The target is a dynein heavy chain tail domain-containing protein from weevils (Curculionidae), and the sequence used here may be a single domain of it.

Target sequence: METSMDMAQIESDIQKKLVGFCKLLPLHLNCWKATLAELQDPVRVLINFCEQLRFVEEASIDYIDNFISMQKALQLKILGCIEEELLTIKTHFEKLTRFNSDLKNRLAVLERATVDLDWDADSSVVKGSPTQPRLDYLLQMGYEFWLFFSEASKNMSSILKAPDIRDGKFSERLKQAFSLDLQPLEENNRIYLLLALTQYVSGDKNVA

The site spans two helical stretches and the loop between them. The target's helices offer nonpolar side chains such as Phe55, Val56, Met70 and Leu74, alongside polar Glu51, Gln52 and Lys77. Its loop contributes Ile61, Tyr63, Ile64 and Asp65.

The binder is a 66-residue, three-helix minibinder that starts as: MKYDPKILRKFISAALHQYGLDPKKMDAKEQLKKLEEKYGVELSKEEEDIFIEEIKKIIKEAKEKS

The predicted pose of the binder on its target:
């Protein structure tokens, strides 16, 4: 009874925050695409240095008197190059984590706006309309969108936190984690509906 | 003298790459001198001849790939 007042204001606030969240989705995707593109060369270069390091460390040339000192000097040089590339990769990775944090924060703002919502209301926000899916579905789709990028960044973080550069599987795991294909995300029916909604919600509301 | 030239050649190739020495721009003796400077080593005449032979092969391979 006392909780039913201002439902129109609550729903209007939710709609405003939903528009803001939907406008962020294509920007987030494009930022990830751009940063992943920037990461391709540093990742490839790092993999090449790790392969060189393995070969150099395993080489044995006993007819060259200074070989061990030359080998150690080259090993140290390659390790320095590896460290520089790891730092570059970590710097770009921090951009990805910042994009994810901004997305999560905007989703949290939207979710908090629903705290006092009457979920049984017969309103177009709660139950949906021909031009906008029901709110609980939109929140779930938004969460799944964020979760995709959160899981991708967790995979990257686990490799970068403890880079075992001498492990033969390191190069393969690095390649796999940073070869994220975003086309399946764009073609996913749930994510496609979210992206299509950004056109309706942020554009002309008279379109049905 | 028994050595595996492929192992030494790959080692030298890695060294040239890491020190920014372009096999297409310098002859083998010049590249060897720069490697000796970077490593702070003095190779024997026999060792230098071995290195020069392998650097010449690296240069030849690099020119054939371009």
């Amino acid at each position: 009874m006392e909780t039913s007042m201002d439902m129109a204001q609550i729903e209007s606030d939710i709609q405003k925050k939903l528009v803001g969240f939907c406008k962020l989705l294509p920007l987030h995707l494009n930022c990830w695409k751009a940063t992943l593109a920037e990461l391709q060369d540093p990742v490839r270069v790092l993999i090449n240095f790790c392969e060189q390091l393995r070969f150099v460390e395993e080489a044995s040339i006993d007819y060259i008197d200074n070989f061990i000192s030359m080998q150690k000097a080259l090993q140290l040089k390659i390790l320095g190059c590896i460290e520089e590339e790891l730092l570059t990769i970590k710097t770009h990775f921090e951009k990805l984590t910042r994009f994810n944090s901004d997305l999560k924060n905007r989703l949290a703002v939207l979710e908090r706006a629903t705290v006092d919502l009457d979920w049984d209301a017969d309103s177009s926000v709660v139950k949906g309309s021909p031009t906008q899916p029901r709110l609980d579905y939109l929140l779930q789709m938004g969460y799944e969108f964020w979760l995709f990028f959160s899981e991708a960044s967790k995979n990257m973080s686990s490799i970068l936190k403890a880079p075992d550069i001498r492990d033969g599987k390191f190069s393969e795991r690095l390649k796999q984690a940073f070869s994220l294909d975003l086309q399946p995300l764009e073609e996913n029916n749930r994510i496609y509906l979210l992206l299509a909604l950004t056109q309706y919600v942020s554009g002309d509301k008279n379109v049905a | 003298m028994k050595y595996d030239p492929k192992i030494l050649r790959k080692f030298i190739s890695a060294a040239l790459h890491q020190y920014g020495l372009d096999p297409k721009k310098m002859d083998a003796k010049e590249q060897l001198k720069k490697l000796e400077e970077k490593y702070g080593v003095e190779l024997s005449k026999e060792e230098e001849d071995i290195f020069i032979e392998e650097i010449k092969k690296i240069i030849k391979e690099a020119k054939e790939k371009s």

All effects on binding described here, like the structures behind them, are computed predictions and not laboratory measurements. Each variant is compared with the baseline, the best design up to that point, and mutations are always in the binder.

What does A15T do? The binder's Ala15, in helix 1, only grazes the target's Leu74.

Result: Predicted binding is much stronger, and this variant becomes the baseline. Thr15 also only grazes Leu74, so the contacts do not explain the gain.

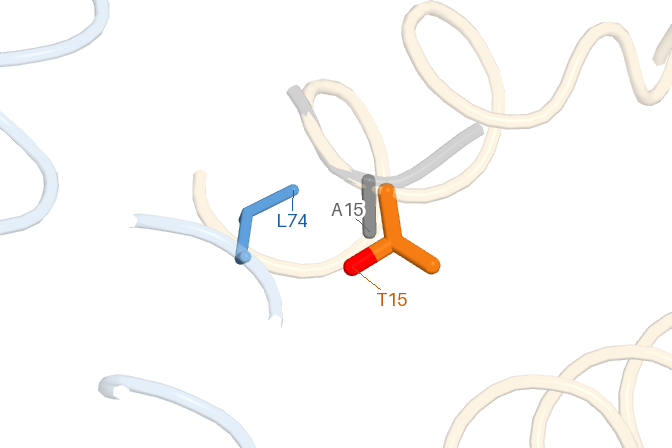
A15T beside the target's Leu74, with the old side chain in gray, the new one in orange and target residues in blue. In every panel, a dashed line is a polar contact in that particular model; some don't hold up in repeat predictions, and the text doesn't count them.

How do Y3W, A14S and I50L fare together? The binder's loop residue Tyr3 and helix 3 residue Ile50 both rest on the target's Tyr63, while Ala14 in helix 1 meets the target's Gln52.

Result: The trio is predicted to impair binding severely and is dropped. The binder cannot be placed reliably, and no single mutation can be blamed.

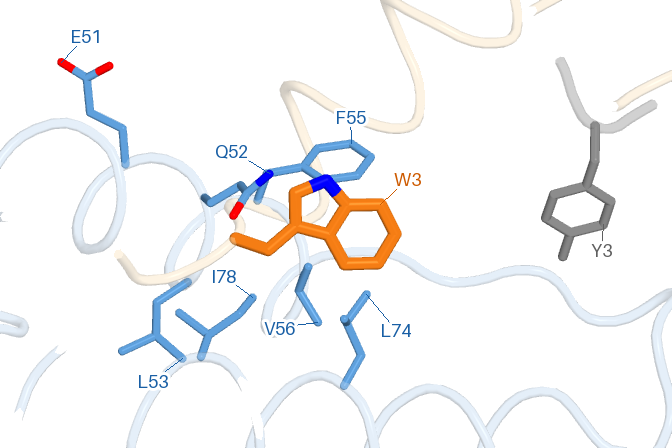
Y3W overlaid on the baseline's pose, with target residues including Gln52, Phe55 and Leu74.

What happens with H17E? His17, in binder helix 1, forms a hydrogen bond with the target's Gln52.

Result: Predicted binding is about the same, so His17 stays. Glutamate keeps the bond to Gln52, which may be why the swap is tolerated. Elsewhere, binder Gln18 gains contact with target Phe49, and binder Phe51 loses its packing against target Met70.

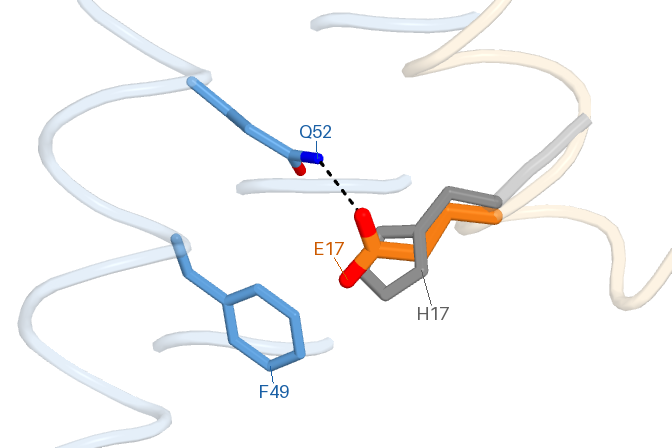
H17E with the target's Phe49 and Gln52.

What follows from D4L? Asp4, in the binder's opening loop, makes only glancing contact with the target's Tyr63.

Result: This mutation is expected to reduce affinity sharply and is discarded. No dependable bound structure emerges, and the old contact explains little. An aspartate just before a helix can stabilize its first turn, so the cause may lie within the binder.

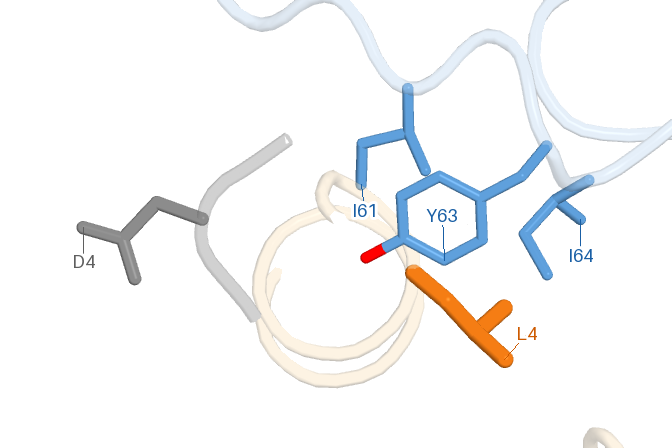
D4L laid onto the baseline's pose, with the target's Ile61, Tyr63 and Ile64.

What is the effect of F11L? Phe11, in binder helix 1, nestles among the target's Phe67, Met70, Gln71 and Leu74.

Result: Predicted binding is far weaker, and Phe11 is retained. The variant's placement is uncertain, but leucine probably cannot fill this largely nonpolar pocket as the broad ring does.

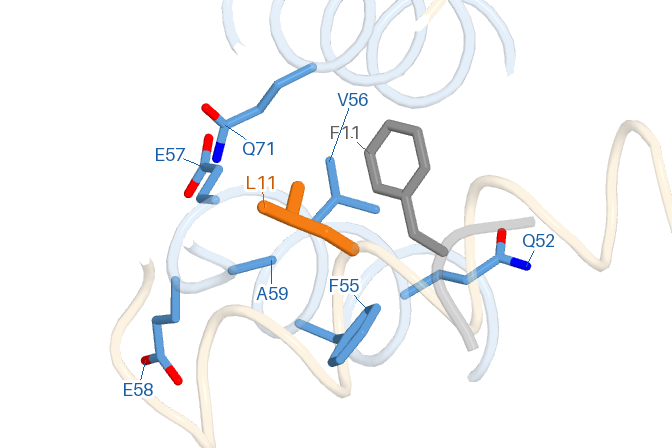
F11L superimposed on the baseline's pose, with target residues including Phe55, Val56 and Gln71.

What comes of combining H17F, Y39F and E47R? Binder His17 hydrogen-bonds to target Gln52, and Tyr39 in helix 2 lies against the target's Met70, Ala73 and Leu74. Glu47 in helix 3 touches target Ile64 and hydrogen-bonds to the backbone of target Asp65, despite their like charges.

Result: The combination is predicted to impair binding greatly, and the baseline stands. There is no trustworthy pose to show whether Arg47 pairs with Asp65. Lost hydrogen bonds may contribute, but the three effects cannot be separated.

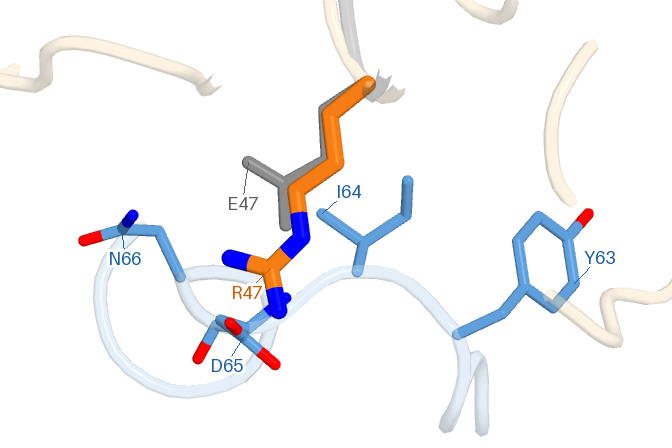
E47R overlaid on the baseline's pose, with the target's Tyr63, Ile64, Asp65 and Asn66.

How does the design respond to K10R, A14I and Q18N, all in helix 1? Binder Lys10 leans on target Phe55, and Ala14 on target Gln52. Binder Gln18 hydrogen-bonds to Gln52 and also touches the target's Leu74 and Ile78.

Result: The set is expected to enhance affinity, and all three mutations join Thr15 in the baseline. Arg10 keeps the Phe55 contact and adds a salt bridge to target Glu51. Ile14 spreads across the target's Gln52, Phe55, Val56 and Leu74, while the shorter Asn18 keeps the hydrogen bond but gives up the packing. Binder Met1 and Phe11 also pick up target Tyr63 and Val56, respectively. Charge pairing and better nonpolar burial are plausible reasons, though neither is isolated.

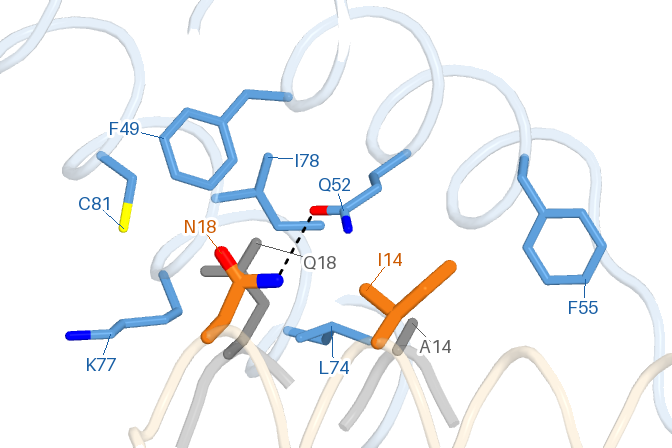
Q18N and A14I with target residues including Gln52, Phe55, Leu74 and Ile78.

What do I7M, H17E and Y39F do as a group? Ile7, in binder helix 1, contacts target Ile61. Binder His17 now only brushes the target's Asn48, Phe49 and Gln52, and Tyr39 sits on target Met70.

Result: Expected affinity hardly moves, and none is adopted. On the target, Met7 reaches Phe55, Ala59 and Ser60 as well as Ile61, Glu17 hydrogen-bonds to Asn48 and Gln52, and Phe39 adds Ala73. Binder Met1 loses its packing on target Tyr63. More contacts need not mean stronger predicted binding.

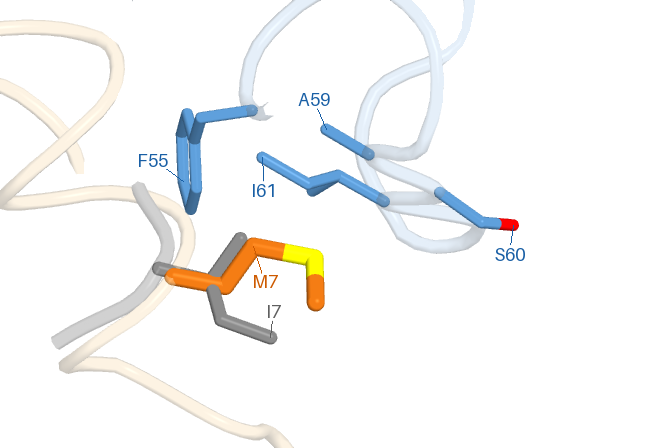
I7M with the target's Phe55, Ala59, Ser60 and Ile61.

Where do I7A, T15A and Y19F lead? In binder helix 1, Ile7, Thr15 and Tyr19 rest against the target's Ile61, Leu74 and Lys77, respectively.

Result: Predicted binding is weaker, so the variant is set aside. Ala7 scarcely reaches the target's Phe55 and Ile61, Ala15 still meets Leu74, and Phe19 touches both Leu74 and Lys77. Binder Leu8 and Phe11 gain contacts with target Tyr63 and Ile61, respectively. Thinner packing at position 7, the reversal of the favorable A15T, or both could be responsible.

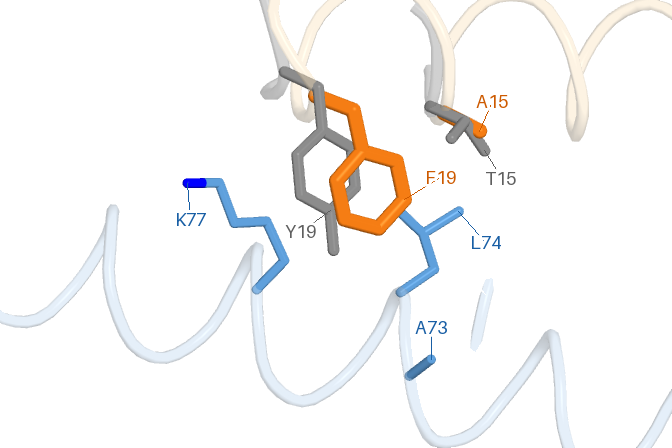
Y19F and T15A with the target's Ala73, Leu74 and Lys77.

What about E42D? Glu42, in the loop between binder helices 2 and 3, lightly touches the target's Asn66.

Result: Predicted binding is essentially unchanged, and Glu42 remains. Asp42 has the same charge and the same marginal contact, which probably explains the tolerance, although binder Met1 slips off target Tyr63.

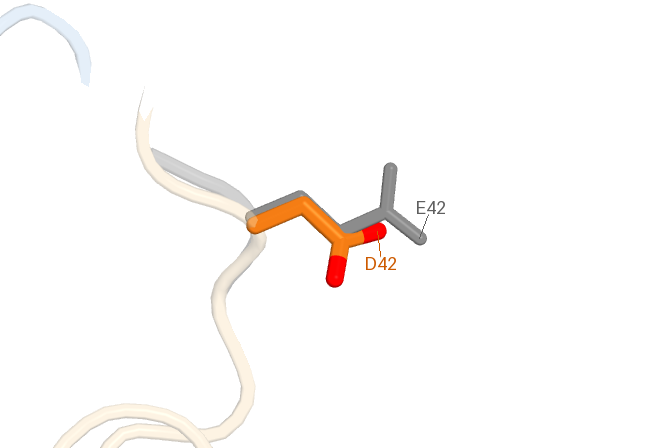
E42D, with no target residue near enough to be drawn.

What does Y19F do alone? The binder's Tyr19 lies against the target's Lys77.

Result: Expected affinity stays level, and the baseline keeps tyrosine. Phe19 holds the Lys77 contact, and a backbone hydrogen bond appears between binder Glu42 and target Asn66. The hydroxyl seems dispensable, which points to the alanine mutations as the likelier cause of the earlier decline.

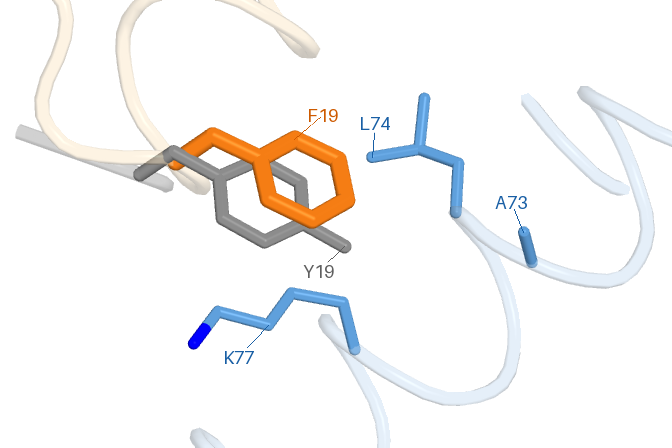
Y19F with the target's Ala73, Leu74 and Lys77.

How do R10K, I14A and T15A play out? All three restore starting residues. On the target, binder Arg10 engages Glu51 and Phe55, Ile14 covers Gln52, Phe55, Val56 and Leu74, and Thr15 touches Leu74.

Result: Together they are expected to reduce affinity greatly, and they are not kept. Lys10 retains Phe55 but lacks the salt bridge, Ala14 makes only faint contacts, and Ala15 still meets Leu74. The missing charge pair and emptier nonpolar patch are likely contributors, though losing threonine may matter too.

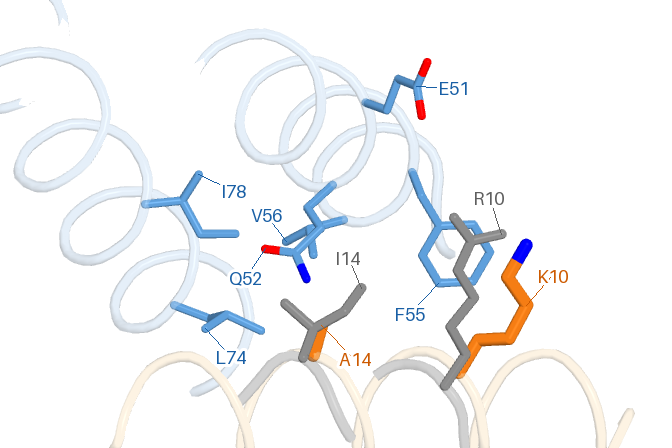
I14A and R10K with target residues including Glu51, Phe55, Val56 and Leu74.

What is the outcome of R10Y, I50F and F51L? Binder Arg10 pairs with target Glu51 and lies on Phe55. In helix 3, Ile50 contacts target Tyr63, and Phe51 contacts target Ile64 and Met70.

Result: Predicted binding is much weaker, leaving the baseline as it is. The model finds no convincing arrangement for the complex. Tyrosine cannot form the salt bridge, and the reshaped helix 3 side chains may fit poorly, but their shares are unknown.

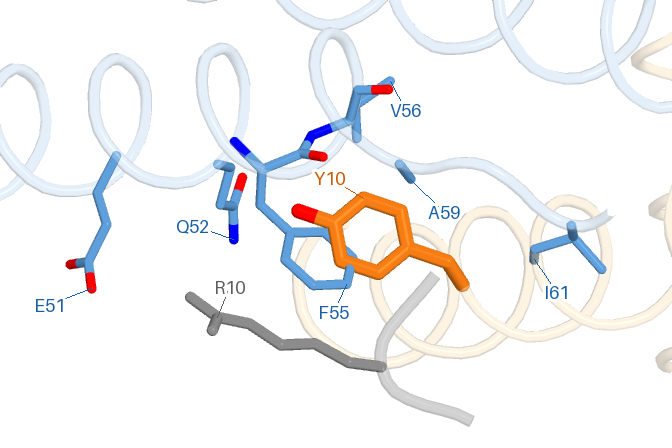
R10Y laid onto the baseline's pose, with target residues including Glu51, Gln52 and Phe55.

How does F11Y fare? The binder's Phe11 is now surrounded by the target's Val56, Phe67, Met70, Gln71 and Leu74.

Result: The added hydroxyl is predicted to impair binding severely, so phenylalanine stays. Tyr11 contacts the target's Val56, Ile61, Phe67 and Leu74 and hydrogen-bonds to the backbone of Met70 and Gln71. Those bonds may fail to repay the cost of burying a polar group in a snug, oily pocket.

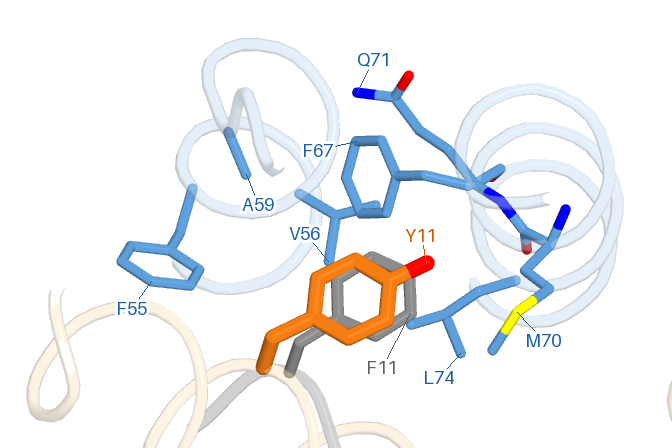
F11Y with target residues including Val56, Phe67, Met70, Gln71 and Leu74.

What does H17E alone do on the present baseline? Binder His17 skims the target's Asn48, Phe49 and Gln52.

Result: Little changes in predicted binding, and the mutation is not taken up. Glu17 hydrogen-bonds to Asn48 and Gln52, but such bonds may simply replace ones made with water.

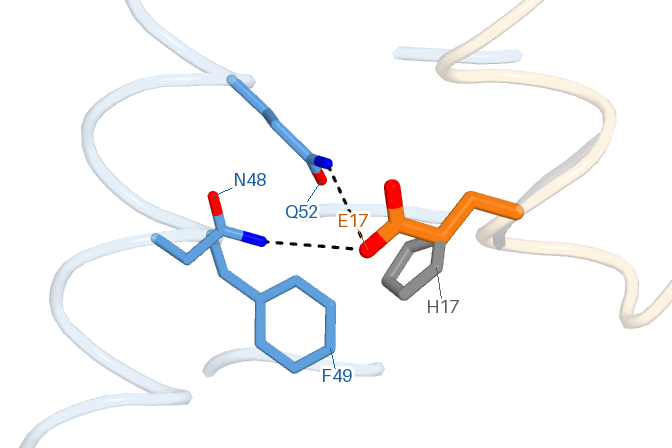
H17E with the target's Asn48, Phe49 and Gln52.

What happens with F51D? Phe51, in binder helix 3, presses against the target's Ile64 and Met70.

Result: The mutation is expected to reduce affinity by a wide margin and is rejected. No reliable pose is found. A short, charged side chain is probably a poor partner for these nonpolar residues, and it may also unsettle the binder's helix.

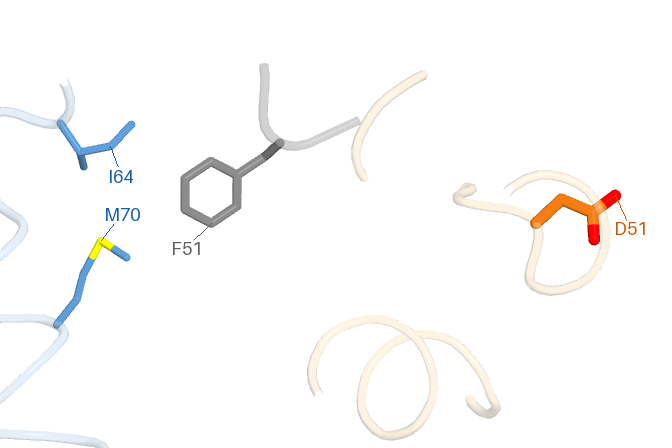
F51D superimposed on the baseline's pose, with the target's Ile64 and Met70.

What is the effect of Y39F by itself? Tyr39, in binder helix 2, rests on the target's Met70.

Result: Predicted affinity is comparable, and Tyr39 is kept. Phe39 touches the target's Met70, Ala73 and Leu74, while binder Met1 loses its hold on target Tyr63. Either ring appears adequate here.

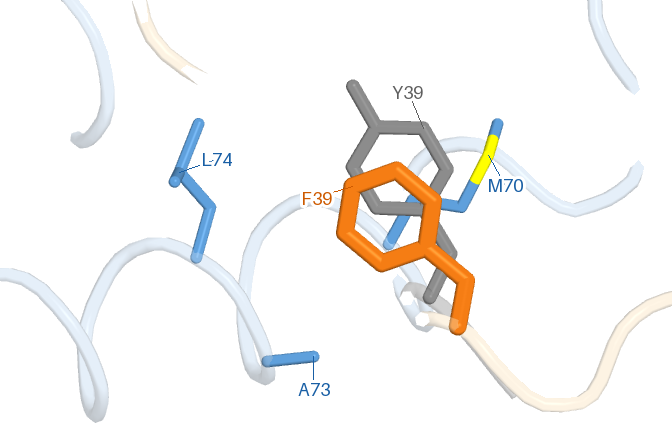
Y39F with the target's Met70, Ala73 and Leu74.

What does I7M do in isolation? Ile7, in binder helix 1, sits against the target's Ile61.

Result: Binding is predicted to stay about the same, so Ile7 remains. Met7 adds the target's Phe55, Ala59 and Ser60, while binder Phe11 loses its packing with target Val56. That loss, or the cost of ordering a flexible side chain, may offset the wider reach.

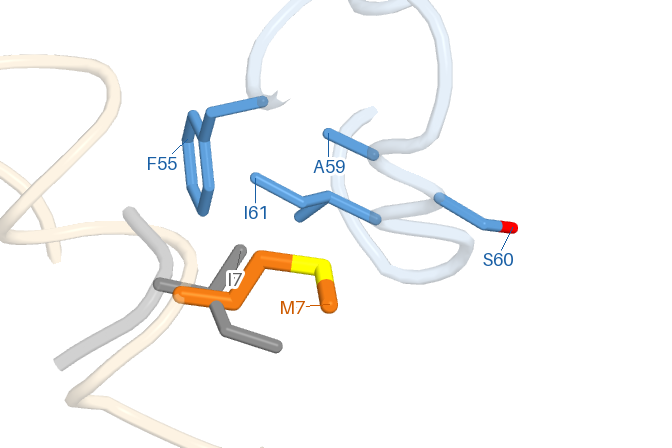
I7M beside the target's Phe55, Ala59, Ser60 and Ile61.

The best design overall carries K10R, A14I, A15T and Q18N. Its interface is modelled with confidence, and its predicted binding is much stronger than that of the starting design.

Final sequence: MKYDPKILRRFISITLHNYGLDPKKMDAKEQLKKLEEKYGVELSKEEEDIFIEEIKKIIKEAKEKS

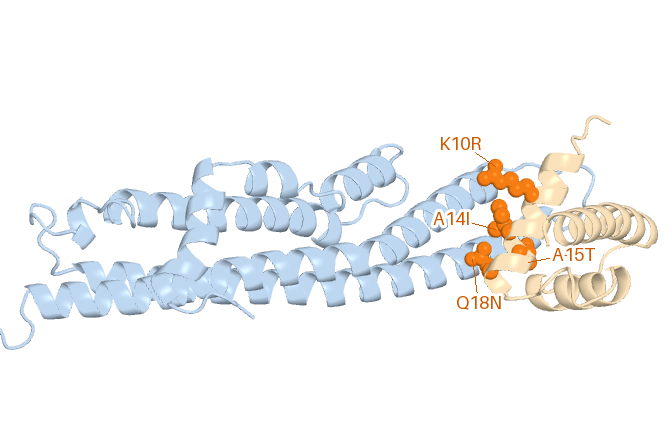
The whole final complex, with the target in pale blue, the binder in pale orange and side chains that differ from the start as orange spheres.

For this target, the predictions favor a closely fitted nonpolar face on binder helix 1. Its center is Phe11, in the pocket lined by the target's Val56, Phe67, Met70 and Leu74. Threonine is preferred to alanine at position 15, although the contacts do not show why. Three further binder residues are favored as a set: Arg10 pairing with target Glu51, Ile14 covering the patch around target Phe55, and Asn18 bonding to target Gln52. In helix 3, the predictions favor a large nonpolar side chain, Phe51, against the target's Ile64 and Met70.

There is latitude at binder position 7 (isoleucine or methionine), 17 (histidine or glutamate), 19 and 39 (tyrosine or phenylalanine), and 42 (either acidic residue). The predictions argue against leucine or tyrosine at 11, aspartate at 51, leucine in place of Asp4, and returning positions 10, 14 and 15 together to their smaller starting residues.